Nanobody recognition of a nucleotidyltransferase domain-containing protein

The target is a nucleotidyltransferase domain-containing protein from Sphingobacteriaceae.

Target sequence: MNEQNDQRYVDIIKSIVLKQVPLDSYTVFLFGSRAVGNAHPMSDIDIGFMGTAALPVGVKARIEEEIDESVVPFHVDLVDFYQVTEAFKEEALKKTVIWNLPKSLLQNG

Starting nanobody, numbered sequentially along its chain: QVQLVESGGGLVQVGGSLRLSCVVSGSISVKYSMGWYRQAPGKRREMVADISKDGSINYAGSVKGRFTISRDNAKKTSYLQMNNVKPEDTGVYYCRLDLQLWYWGQGTQVTVSS

The predicted pose of the binder on its target:
Amino acid sequence: MNEQNDQRYVDIIKSIVLKQVPLDSYTVFLFGSRAVGNAHPMSDIDIGFMGTAALPVGVKARIEEEIDESVVPFHVDLVDFYQVTEAFKEEALKKTVIWNLPKSLLQNG
Amino acid sequence: QVQLVESGGGLVQVGGSLRLSCVVSGSISVKYSMGWYRQAPGKRREMVADISKDGSINYAGSVKGRFTISRDNAKKTSYLQMNNVKPEDTGVYYCRLDLQLWYWGQGTQVTVSS
């Protein structure tokens, strides 16, 4: 699988995720090997969510179902950072790629 | 996109002074915490100084009395004034922003020489 096809799959996943998540409440981001830049084409993709509360009931399940029914061939991990340990955050957040940042944190121009 | 850029690192003699700056780019509409961390070769990244979003300041014991953290909210800049530096202060210094998520700068090298 070449890098162009791999990015196409990542784009499909991003579209699925951002459709299901309350974007005005959650930062959505890539972390792990793909954010660091040392991923192989078949590496898992690690997607994090951070808000002031845990993701609403059903959001992760709907994302997982839609990805499972898609053409995406590799594993996708969905991690709600509201519930993770401080030690996990310290390592995971050293390098991220932001997919969504809530508008309320930004100044409208 | 929120980005952090550190500057001001370099070579400094034992007992000398150096001032680090960290500029936040992007339009942020809420209060946020900023801090300075450092990492020596083979060690974990450790907290040096922090300004909480409410203005409270904390220092690591190893730098208390020698380093001063400050911020200029209008310029979106944090400063770390390093005085009376020691060989143990050598390392890469990182700025961290806490805005719902943790954001890191690229780091700036500080080398303390005799």

All structures and outcomes described here are predictions rather than laboratory measurements.

The first variant carries S27R and I28E in the binder's CDR1 loop. Binder Ser27 shares a backbone hydrogen bond with target Gln107, and binder Ile28 grazes target Leu105. Computed binding goes down sharply. No reliable complex is predicted, and either new charge could be responsible.

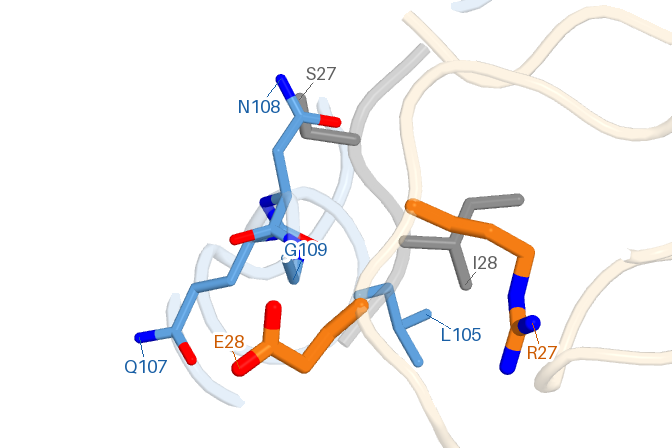
S27R and I28E near target Leu105 and Gln107, with old side chains gray, new ones orange and target residues blue. Each close-up shows one of several predicted models, with close polar atoms joined by dashes; the discussion ignores those that don't recur across predictions.

Next come V30I, Q100I, W102H and Y103F. On the target, the original valine touches Leu105, the glutamine hydrogen-bonds to Thr27, the tryptophan covers Glu86, Lys89, Glu90 and Leu93, and the tyrosine meets Ile98. Computed binding goes far down, leaving no clear placement. Isoleucine cannot make glutamine's side-chain hydrogen bonds, one possible cause among several.

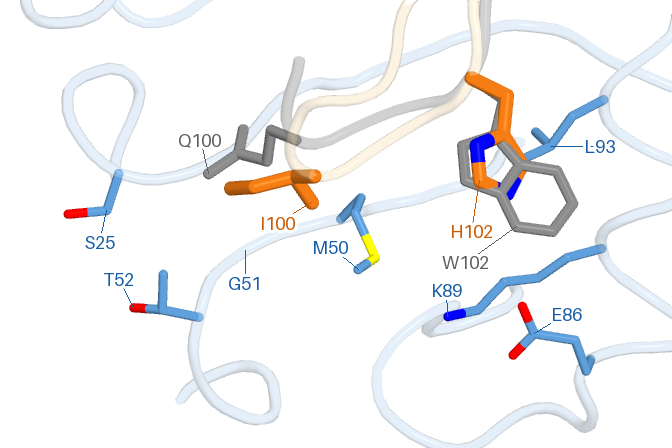
Q100I and W102H overlaid on the earlier pose, near target Met50, Lys89 and Leu93.

Another variant combines S29L, L99W, L101W and W102E. Binder Ser29 bonds to the target backbone at Ser104 and Leu106. The two leucines touch target Leu105 and a hydrophobic patch of Phe29, Met50 and Leu93, respectively, while the tryptophan lies beside target Glu90. Computed binding again goes down steeply. The geometry is uncertain, but crowding by tryptophan or repulsion between glutamates is plausible.

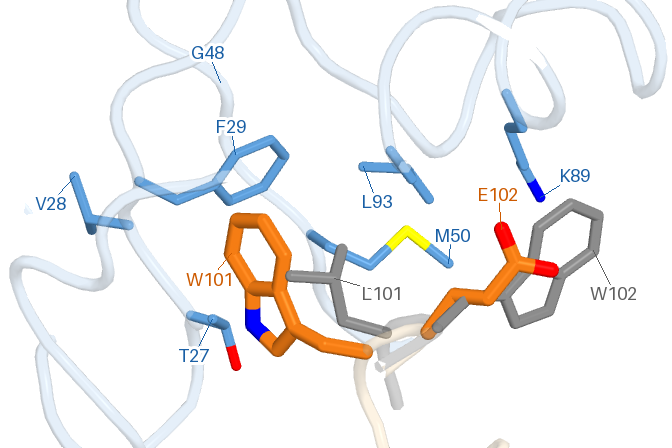
L101W and W102E overlaid on the earlier pose, near target Phe29, Met50 and Leu93.

S27A and S29D replace two serines that bond to the target backbone between Ser104 and Gln107. Computed binding goes down heavily, with no dependable structure. Aspartate may be a poor substitute because, unlike serine, its charged side chain cannot donate a hydrogen bond to a backbone carbonyl.

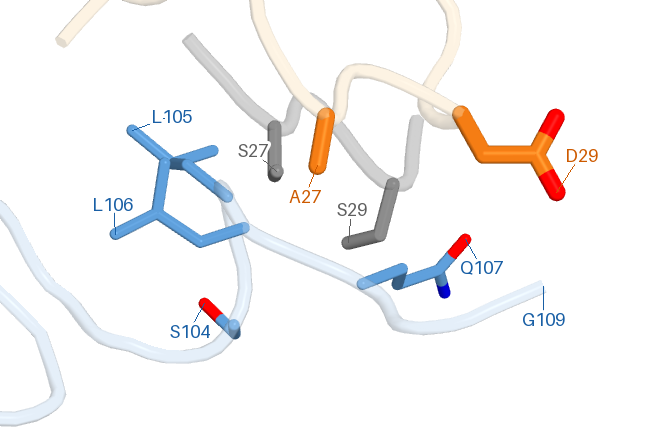
S29D and S27A beside target Ser104 through Gln107.

I28F alters a marginal contact with target Leu105, while Q100I removes the glutamine that bonds to target Thr27 and rests against Met50, Gly51 and Leu105. The pair sends computed binding far down, and the placement is unresolved. Suspicion falls again on Q100I, though it has not been isolated.

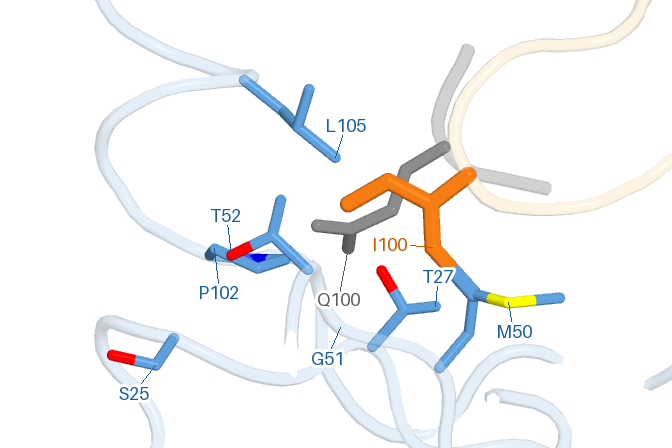
Q100I among target Thr27, Met50 and Gly51.

I28Y and L101I change the isoleucine grazing target Leu105 and the CDR3 leucine on the hydrophobic patch. Computed binding goes up, and this becomes the working design. Binder Ile101 keeps target Phe29, Met50 and Leu93 and adds Thr27, whereas the tyrosine only brushes the target. Branching nearer the backbone may fit the patch better, but either change could contribute.

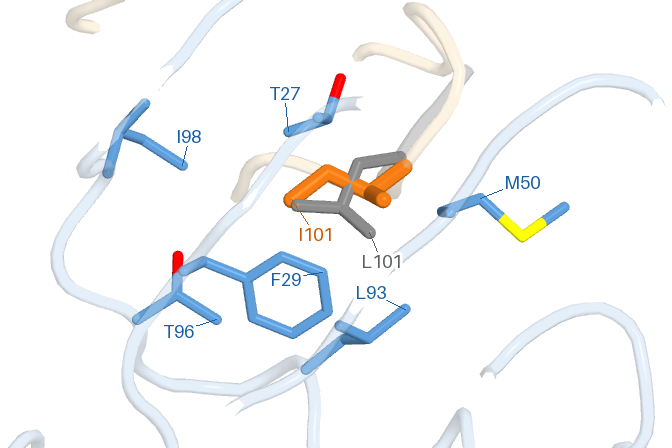
L101I against target Thr27, Phe29, Met50 and Leu93.

On that background come Y28I, S29T, V30T and Y32L. Binder Tyr28 makes only glancing contacts, Val30 and Tyr32 make no steady ones, and Ser29 shares a backbone bond with target Leu105. Computed binding goes up greatly, and all four changes enter the working design, restoring binder Ile28.

Binder Thr29 keeps the backbone bond and also packs against target Leu105, plausibly through its extra methyl group. New hydrogen bonds join binder Lys76, Leu99 and Gln100 to target Gln107, Thr27 and Ser25, respectively, although Gln100 leaves target Met50 and Leu105. This suggests a resettling of the interface that cannot be credited to one change.

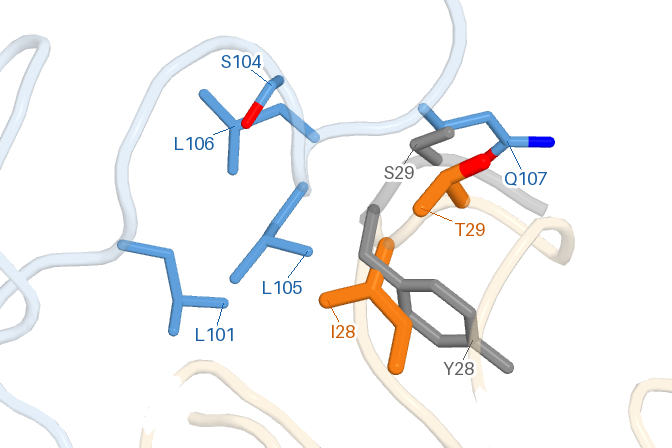
S29T and Y28I near target Leu105 and Gln107, with the old binder overlaid on the new pose.

T29S and Q100R replace the threonine on target Leu105 and the glutamine bonded to target Ser25 and Thr27. Computed binding holds about level, so the working design stays. The serine retains only the backbone bond. The arginine keeps the bond to target Ser25 and loses those to Thr27, but reaches Met50 and Gly51. New packing, including binder Leu32 on target Leu105, may offset the losses.

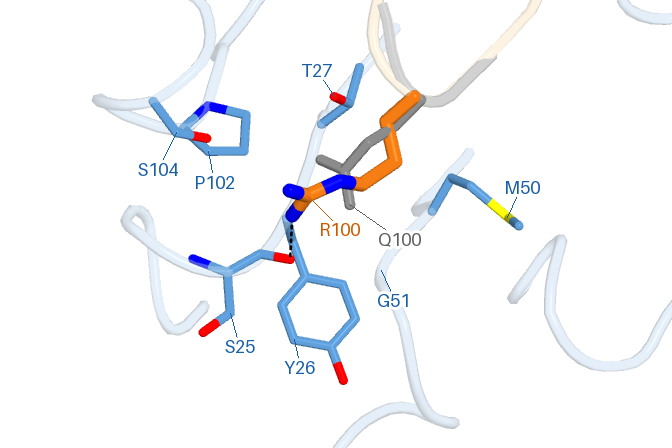
Q100R near target Ser25, Thr27, Met50 and Pro102.

With S27L and I101F, the changes fall on the serine bonded to target Gln107 and the isoleucine on the hydrophobic patch. Down goes computed binding, by a wide margin. No trustworthy complex emerges, though the phenyl ring may be too bulky for the patch.

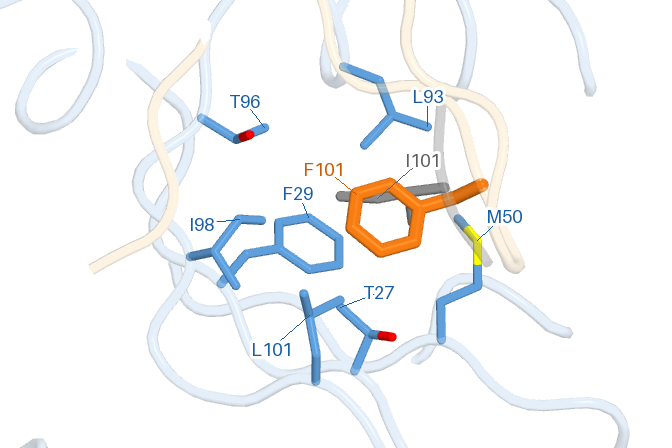
I101F beside target Phe29, Met50 and Leu93.

S27D, T29M, L99I and Y103I follow. The first three original residues make backbone bonds with target Gln107, Leu105 and Thr27, respectively, and the tyrosine touches target Ile98. Computed binding goes down. The aspartate still bonds to target Gln107 and the methionine preserves threonine's contacts, but binder Ile99 loses its backbone bond, Ile103 has no steady partner, and Lys76 loses its hydrogen bond. These losses probably outweigh the packing gained elsewhere.

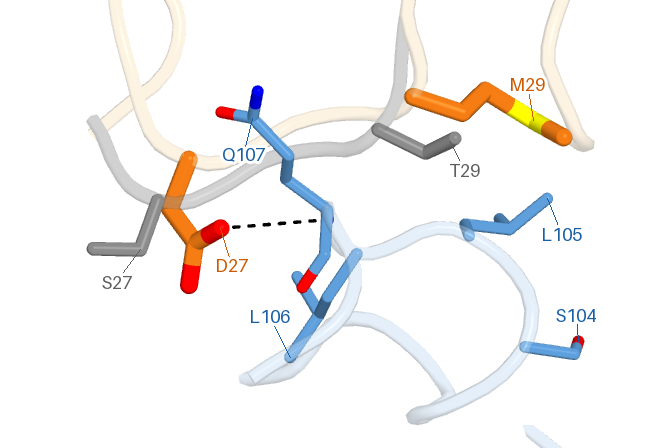
T29M and S27D along target Ser104 through Gln107.

I28L and I101V exchange two isoleucines, one skimming the target around Leu105 and one seated on the hydrophobic patch. Computed binding goes down sharply, without a convincing placement. Valine, one carbon smaller, may leave the patch underfilled.

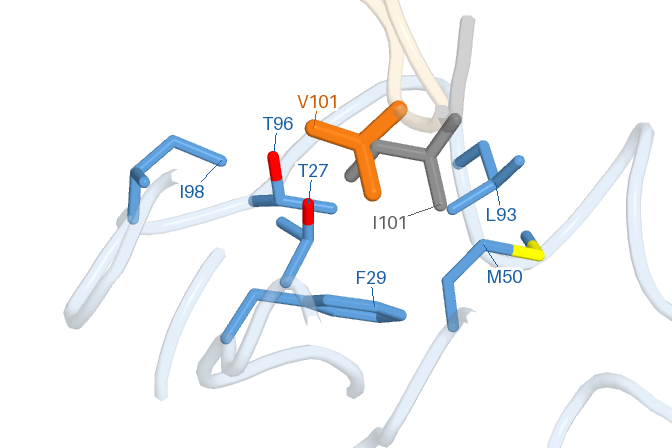
I101V near target Thr27, Phe29, Met50 and Leu93.

The next variant has S27N, I28V, T29D and L99V. The isoleucine lies at the margin, while the other residues make backbone bonds with target Gln107, Leu105 and Thr27. Computed binding goes a long way down. The new contacts cannot be established, but a charge and a shorter side chain could both weaken packing around target Leu105.

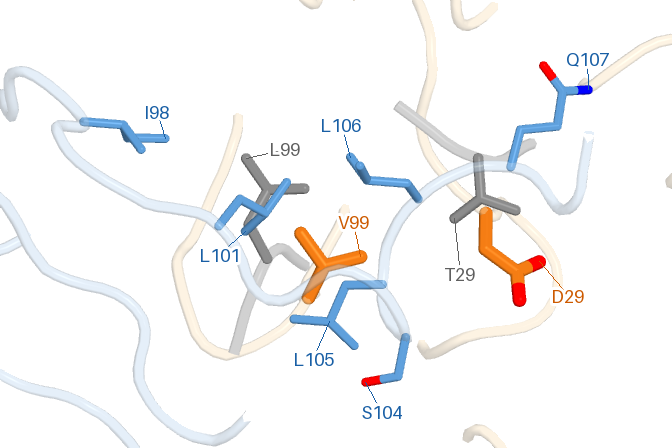
T29D and L99V near target Leu101 and Leu105.

T29N, Q100F, I101Y and Y103W affect residues that meet target Leu105, Ser25 and Thr27, the hydrophobic patch, and Ile98, in that order. They take computed binding far down, and no firm arrangement is predicted. Three enlarged aromatic side chains may overcrowd CDR3.

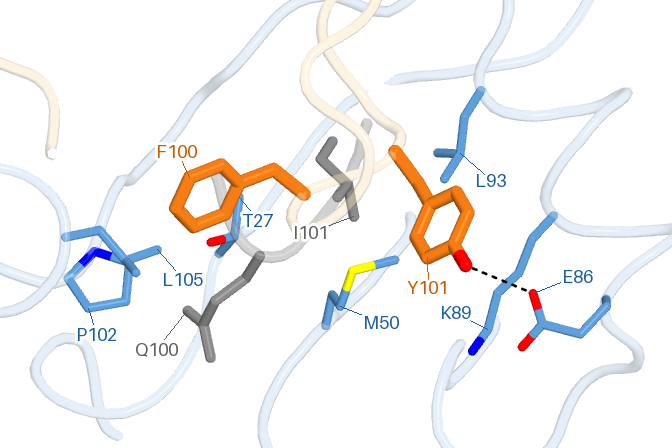
Q100F and I101Y near target Thr27, Met50 and Leu93.

T29V swaps a hydroxyl for a methyl beside target Leu105, and I101V shortens the residue on the hydrophobic patch. Computed binding goes down steeply, leaving the complex undefined. A second loss involving I101V supports the idea of underfilling, although neither variant tests it alone.

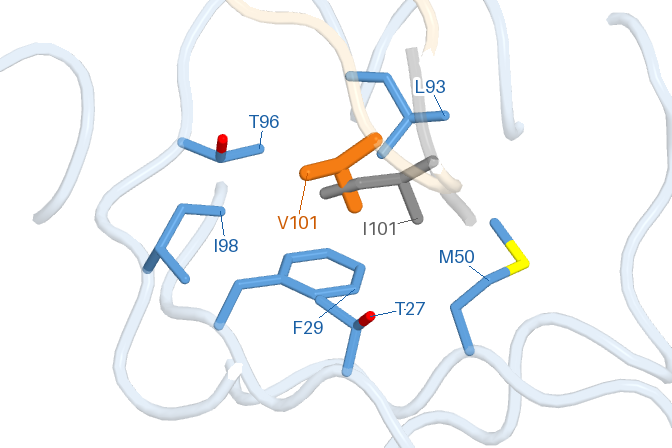
I101V facing target Phe29, Met50 and Leu93.

T29S, L32Y, I57T and W102Y come together. Binder Thr29 rests on target Leu105, binder Leu32 and Ile57 lack steady contacts, and binder Trp102 now only grazes target Leu93. Computed binding goes down greatly. Binder Tyr102 gains packing with target Lys89, Glu90 and Leu93, but binder Ser29 keeps only its backbone bond, and binder Leu99 and Gln100 lose their bonds to target Thr27 and Ser25, respectively. CDR3 may have shifted unfavorably.

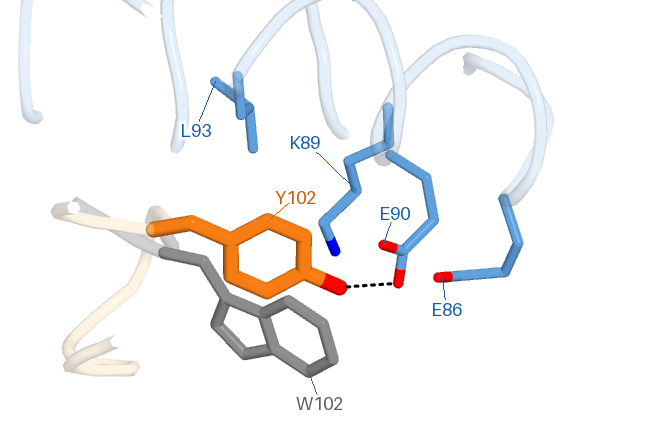
W102Y beside target Glu86, Lys89, Glu90 and Leu93.

L99S and I101M replace the leucine that bonds to target Thr27 and touches target Leu101 and Leu105, and the isoleucine on the patch. Computed binding goes far down. The methionine keeps the patch contacts and adds target Thr96, but the serine retains only target Leu105, and binder Gln100 loses part of its hydrogen bonding. Weaker anchoring of CDR3 is a likely reason.

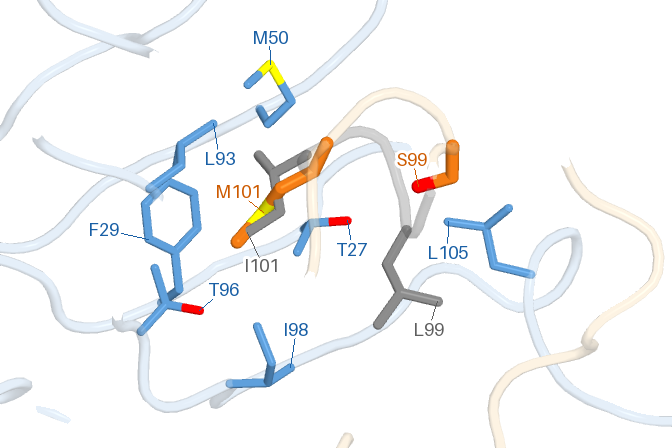
I101M and L99S near target Thr27, Thr96 and Leu105.

The best design overall is the working design carrying S29T, V30T, Y32L and L101I. Its computed binding is far above that of the start, and its interface is predicted with confidence.

Final sequence: QVQLVESGGGLVQVGGSLRLSCVVSGSITTKLSMGWYRQAPGKRREMVADISKDGSINYAGSVKGRFTISRDNAKKTSYLQMNNVKPEDTGVYYCRLDLQIWYWGQGTQVTVSS

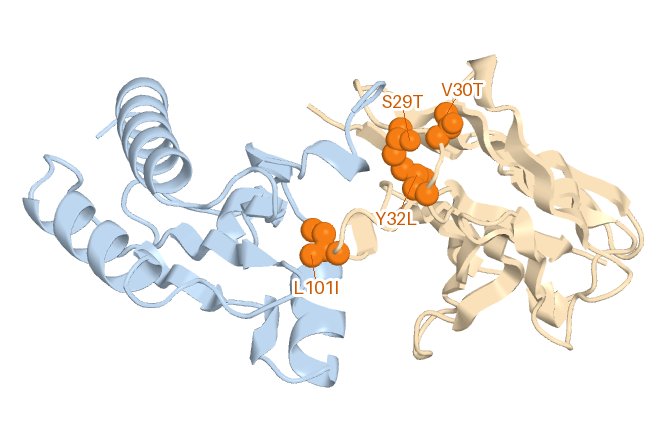
The final complex, with the target pale blue, the binder pale orange and side chains that differ from the start as orange spheres.

The predictions favor a binder that combines backbone hydrogen bonds with closely fitted hydrophobic side chains. In CDR3, they favor isoleucine at 101 against target Thr27, Phe29, Met50 and Leu93, leucine at 99 against target Leu101 and Leu105, and a long hydrogen-bond donor at 100 near target Ser25, either glutamine or possibly arginine. In CDR1, they favor Ser27 and a small hydroxyl-bearing residue at 29, paired with the backbone of target Gln107 and Leu105, alongside binder Thr30 and Leu32. Binder Tyr103 and Trp104 rest on target Ile98 and Lys94, binder Arg44 forms a salt bridge with target Glu90, and binder Lys76 bonds to target Gln107.

The predictions disfavor binders with acidic residues at 27 to 29, hydrophobic replacements at 100, valine or aromatic rings at 101, or substitutes for Leu99. Because every variant combines changes, these are patterns rather than isolated effects. Added packing generally does not raise computed binding when the hydrogen bonds around target Ser25 and Thr27 are lost.